# Substitutions in a minibinder against a trigger factor C-terminal domain-containing protein

The target was the trigger factor C-terminal domain-containing protein from Coriobacteriia.

Target sequence: MDAQAQQANIPAAQLSSYEPVSVSMADAPQDSEERREGYKRAMAAIELSKRVVGDIDPTIYEQAALGIRSQAEAQAQAAGTTLAKTLAEQGIPREQYELMTGFQAQEMVNQGLALDAWARHYRIEPSENDVMEMIESMAPGHEKELFEELSQDQAQLEAVSIAVMRFAANKHLAATAIVQ

Starting binder sequence: MSEKERRLREFFRERGINPENFRPLFAELDRAGGEITEEALEILDRALKGEYKSFPEFKKELREAVR

Here is the predicted structure of the unmutated complex.
Amino acid sequence: MDAQAQQANIPAAQLSSYEPVSVSMADAPQDSEERREGYKRAMAAIELSKRVVGDIDPTIYEQAALGIRSQAEAQAQAAGTTLAKTLAEQGIPREQYELMTGFQAQEMVNQGLALDAWARHYRIEPSENDVMEMIESMAPGHEKELFEELSQDQAQLEAVSIAVMRFAANKHLAATAIVQ
Amino acid sequence: MSEKERRLREFFRERGINPENFRPLFAELDRAGGEITEEALEILDRALKGEYKSFPEFKKELREAVR
């Protein structure tokens, strides 16, 4: 279960502006249109996240940070090692890693909140294609298996539904963005 | 890049830390306005050693030190 599945009680944030964002494509990958589009969506979401206003309950950020750490621990276990050993091999002190994940969690949460607000403002609804793209992205070559798993797990289904909505909003955001 | 980002990248580089590991911090401080003070860098230095009570309190202290 990824960090997005742990955001079931998500606050409704507001944005300081709903105007298009400006993005730079100067450092975008040039080897495929798909990768350029993904980069643009990522940059646009980062710019939008800067517009989140109001005090967000710190426990939401804390839970997101725990999710990032849990996923890193699971990846290390799958690779036959531990997070502690991975960090030591990279020369990253535990305290530095924790501070890094704190900021990463904040950015991730704020991007999600911003995309939710964008979707509400522009009344964005995901298409069937948005759903299929998300499922293919999450489980390439295993889409049927994921679909069956979602039918049996309401918490996971809800998390995927949130991600699909955010993906649809992110595509709209990127499509309206001003490229500089 | 902003002067705040330039100072932060130098601060991390001097400590052997890859500044890209802290990219979200640059966005946070650009939002805050103001300039990086020596107090802000001291707060960051302590945080890198785990010397803060909580992430929210660290962020509050840091924001107040960026003037």

All structures and effects on binding were computed rather than measured.

## 1. Arg31Lys

What Arg31Lys did to predicted binding, relative to the starting sequence, was reduce it greatly. Arg31, in binder helix 2, lay against target Lys50, and lysine kept that contact. However, the binder shifted, losing the salt bridge from its Arg23 to target Glu107 and the contact between its Tyr52 and target Leu99. Since the charge was unchanged, arginine's reach or its broad guanidinium group may have mattered. The starting design remained the parent sequence.

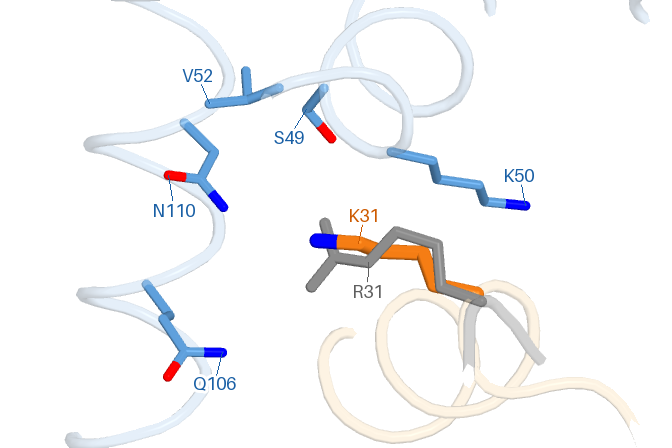
Arg31Lys, with the old side chain in gray, the new one in orange, and target Ser49, Lys50, Val52, Gln106 and Asn110 in blue. Each close-up shows one of several predicted models, with close polar atoms joined by dashes; the description keeps to bonds found in a majority of the models.

## 2. Leu25Met

With Leu25Met on the binder, predicted affinity fell far below that of the parent sequence. Leu25, in helix 2, had rested against target Phe103. The candidate could not be placed reliably on the target, so its contacts were unknown. Methionine is also hydrophobic, but it is unbranched and more flexible, which suggested that the site depended on leucine's shape.

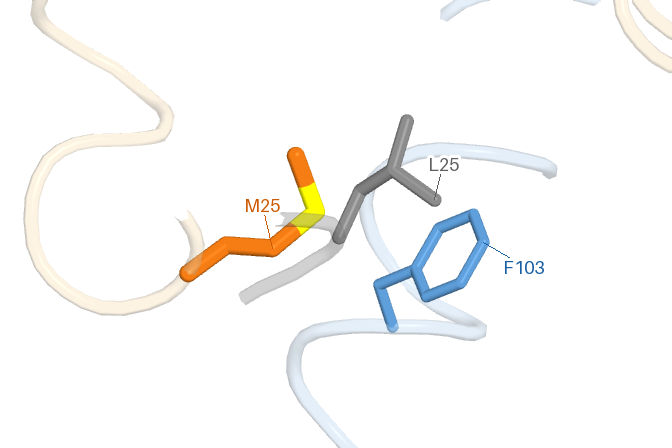
Leu25Met laid onto the parent's pose, with target Phe103.

## 3. Phe22Pro

Phe22Pro was predicted to make a much poorer binder than the parent sequence. In helix 2, the ring of Phe22 had covered target Gln96, Leu99 and Met100. No dependable binding mode emerged with proline. It offers much less hydrophobic surface and lacks the backbone NH used in helical hydrogen bonds, so it may have both emptied this patch and distorted the helix.

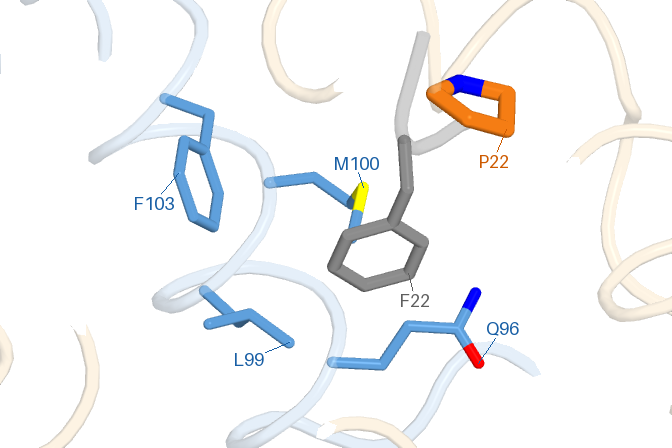
Phe22Pro, with target Gln96, Leu99, Met100 and Phe103.

## 4. Leu25Phe

The prediction was that Leu25Phe weakened binding severely. An aromatic ring might seem a natural partner for target Phe103, which the binder's leucine had touched, but this candidate's position on the target was too uncertain to assign contacts. The rigid ring probably could not reproduce leucine's fit, in keeping with the methionine result.

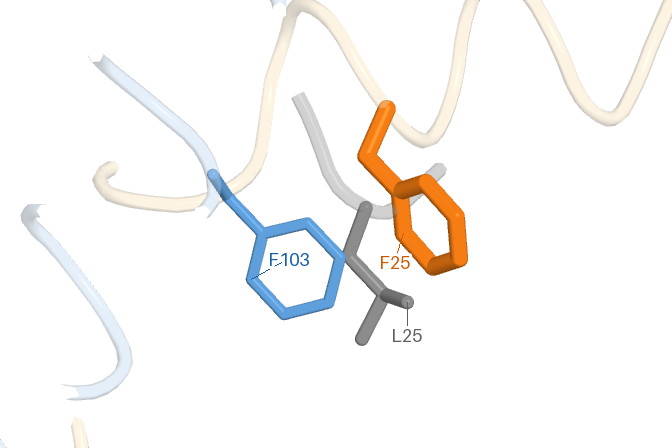
Leu25Phe superimposed on the parent's pose, beside target Phe103.

## 5. Leu48Phe

Modelling of Leu48Phe gave strongly impaired binding to the target. Leu48, in binder helix 3, touched target Leu99. Phenylalanine kept that contact and also reached target Gln96, so the contacts alone did not explain the loss. One possibility was that the larger ring crowded the binder side chains gathered around target Leu99.

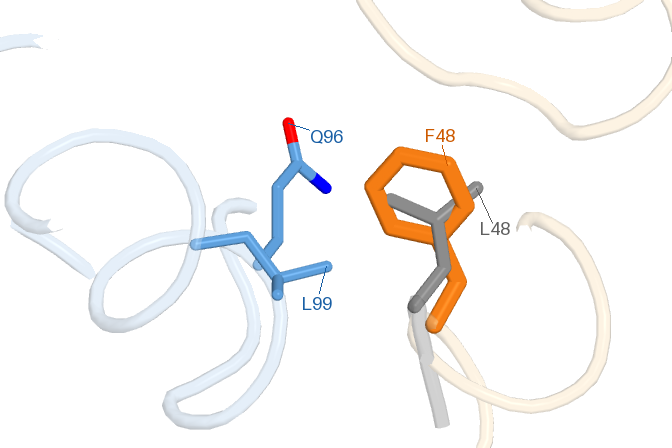
Leu48Phe, with target Gln96 and Leu99.

## 6. Ala27Val

Once Ala27Val was made, the binder was expected to grip the target more tightly than the parent sequence did. Ala27, in helix 2, had only grazed target Lys50, whereas valine settled against both Ile46 and Lys50. Nearby, binder Pro24 gained a contact with target Gln104, and binder Asp30 formed a salt bridge with target Lys50.

Valine's branched hydrocarbon suits an isoleucine and the nonpolar stem of a lysine. It probably filled space that alanine had left open and helped seat the neighbouring turns of the helix. This candidate became the parent sequence.

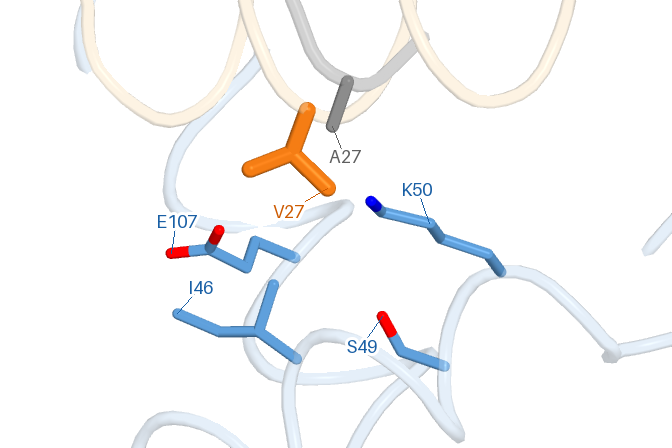
Ala27Val, with target Ile46, Ser49, Lys50 and Glu107.

## 7. Lys59Val

The computed effect of Lys59Val, relative to the parent sequence, was to improve binding. Lys59, in binder helix 4, had lain along target Gln106 and hydrogen-bonded to it. Valine gave this up and met target Phe103 instead. Further contacts appeared between binder Glu28 and target Phe103, binder Asp30 and target Lys50, and binder Phe55 and target Gln106.

Nonpolar cover for the target's aromatic ring was apparently worth more than a hydrogen bond from a flexible lysine, for which water competes. The substitution was carried forward, so the parent sequence now held Ala27Val/Lys59Val.

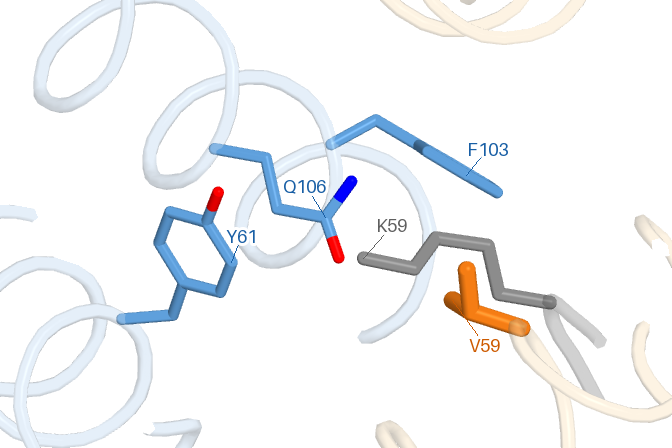
Lys59Val, with target Tyr61, Phe103 and Gln106.

## 8. Val66Ala

With Val66Ala on the binder, predicted affinity roughly matched that of the parent sequence. Position 66 lay near the end of helix 4, where neither valine nor alanine made lasting contact with the target. That probably explained why trimming the side chain mattered so little. The substitution was not kept.

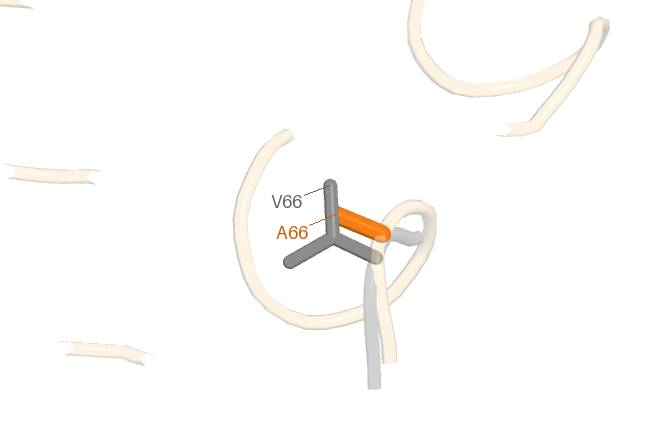
Val66Ala, with no target residue close enough to be drawn.

## 9. Lys4Ala

Lys4Ala made what was likely a poorer binder than the parent sequence, according to the prediction. Neither residue at this helix 1 position engaged the target steadily. Elsewhere, target Phe103 gained a contact with binder Phe22 and lost one with binder Glu28. This exchange did not clearly account for the result, and an indirect effect on the binder's fold was only a possibility.

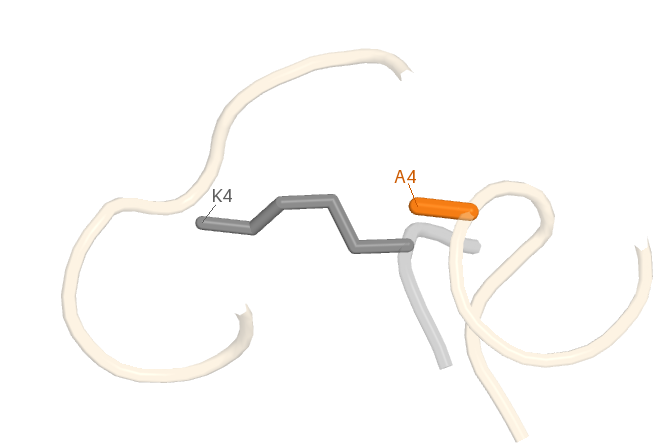
Lys4Ala, with no target residue near enough to appear.

## 10. Asp30Val

The computed expectation was that Asp30Val weakened binding. Asp30, in binder helix 2, both touched target Lys50 and formed a salt bridge with it. Valine still touched the lysine but could not pair with its charge, and binder Val27 lost its contact with target Ile46. Position 30 therefore seemed to be valuable for its negative charge, which may also have held this part of the helix in place.

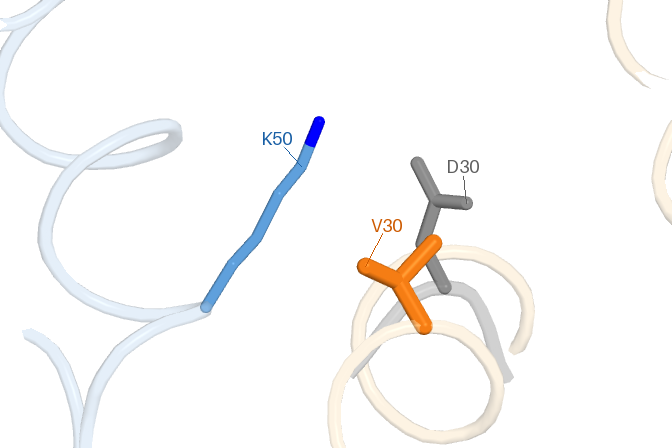
Asp30Val, with target Lys50.

## 11. Phe58Tyr

The modelled result for Phe58Tyr was impaired binding to the target. Phe58, in binder helix 4, sat against target Leu99 and Phe103. Tyrosine kept both partners, and binder Arg31 gained a hydrogen bond to the backbone of target Gly54, so the contacts offered no direct explanation. The added hydroxyl may have been costly to strip of water in such nonpolar surroundings.

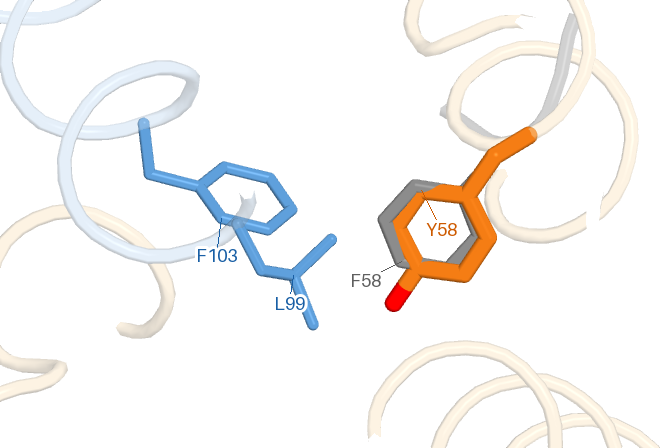
Phe58Tyr, with target Leu99 and Phe103.

## 12. Val27Gln

Once Val27Gln was made, the binder was predicted to hold the target more loosely than the parent sequence did. Glutamine at this helix 2 position still reached target Ile46 but lost valine's contact with target Lys50. A long, flexible, polar side chain seemed less able than a compact, branched one to fill the space close to the helix.

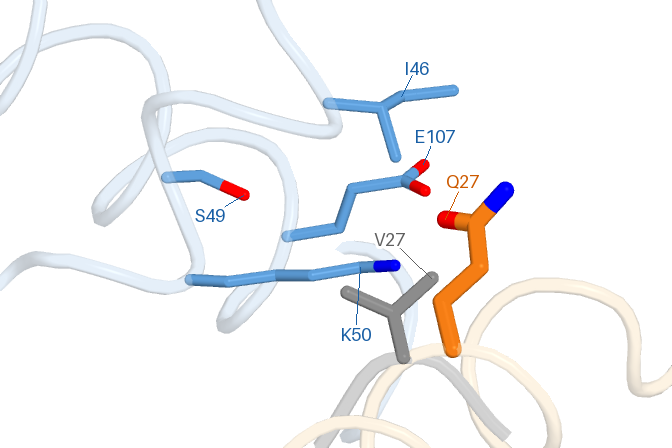
Val27Gln, with target Ile46, Ser49, Lys50 and Glu107.

## 13. Val27Thr

What Val27Thr did to predicted binding was essentially nothing. Threonine has nearly the shape of valine, with a hydroxyl in place of one methyl group. It stayed against target Lys50, let go of target Ile46 and hydrogen-bonded to target Glu107. The new polar interaction plausibly offset the lost nonpolar one. The parent sequence kept valine.

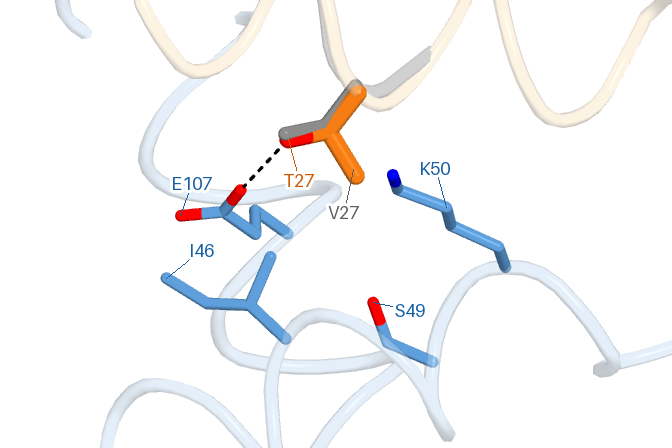
Val27Thr, with target Ile46, Ser49, Lys50 and Glu107.

## 14. Arg31Tyr

With Arg31Tyr on the binder, computed affinity decreased relative to the parent sequence. In the parent, Arg31 lay along target Lys50 and hydrogen-bonded to the backbone of Val52 in a target loop. Tyrosine lacked that bond and scarcely brushed Lys50. Packing was also lost between binder Glu28 and target Phe103, binder Asp30 and target Lys50, and binder Pro56 and target Pro58. Together with the lysine result, this suggested a need for arginine's combination of length and hydrogen-bond donors.

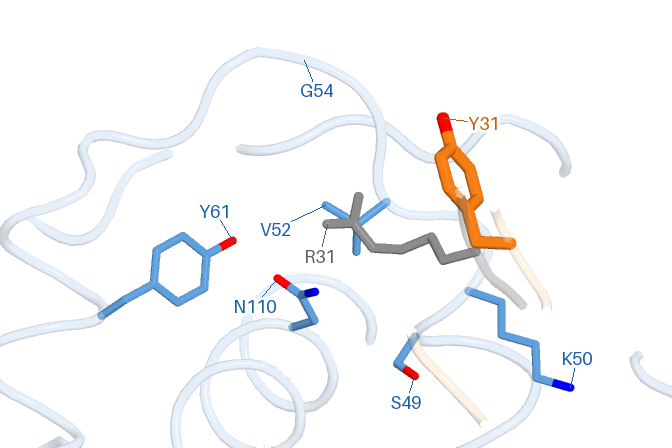
Arg31Tyr, with target Ser49, Lys50, Val52, Gly54, Tyr61 and Asn110.

## 15. Leu25Val

Leu25Val was modelled as a far poorer binder than the parent sequence. Valine still touched target Phe103 from helix 2, as leucine had, so the contacts did not reveal the cause. Being shorter and branched closer to the backbone, it may have filled the site less well. Flexible, larger and smaller hydrophobic replacements had all fared badly here, pointing to a close fit for leucine.

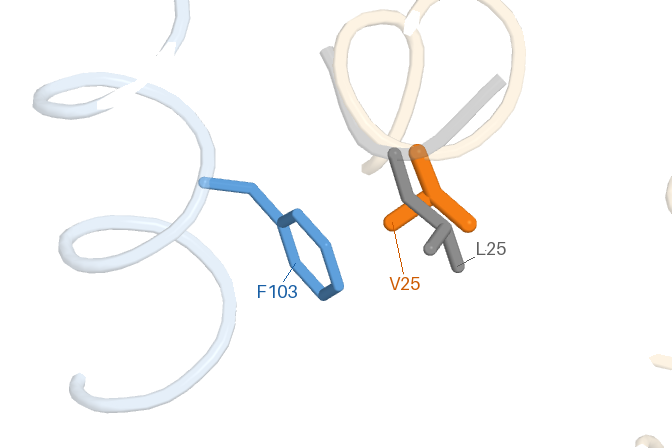
Leu25Val, with target Phe103.

## Final design

The best design was Ala27Val/Lys59Val. It was predicted to bind far better than the starting sequence, and its interface was modelled with confidence.

Final binder sequence: MSEKERRLREFFRERGINPENFRPLFVELDRAGGEITEEALEILDRALKGEYKSFPEFVKELREAVR

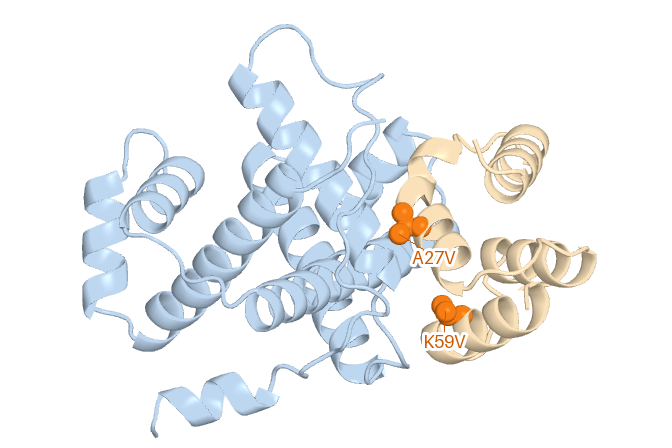
The final complex, with the target in pale blue, the binder in pale orange, and the Ala27Val/Lys59Val side chains as orange spheres.

## What the predictions favored

The predictions favored closely fitted hydrophobic side chains around target Leu99 and Phe103. On the binder, that meant keeping Phe22, Leu25, Leu48 and Phe58, and placing nonpolar valine at 59. Binder Pro24, Ala47, Tyr52 and Phe55 also lined this patch but were not varied.

Around target Ile46 and Lys50, they favored a small branched residue at binder position 27 (valine or threonine), negatively charged aspartate at 30, and arginine at 31, within reach of the target's loop backbone. The polar links from binder Arg23 to target Glu107 and from binder Glu28 to target Gln106 persisted in the final design, though neither was tested directly.

The changes to avoid in the binder were proline at 22, a different hydrophobic shape at 25, an aromatic ring at 48, a ring hydroxyl at 58, a long polar side chain at 27, loss of charge at 30, and lysine or tyrosine at 31. Even Lys4, with no steady target contact, was predicted to be better kept than trimmed to alanine.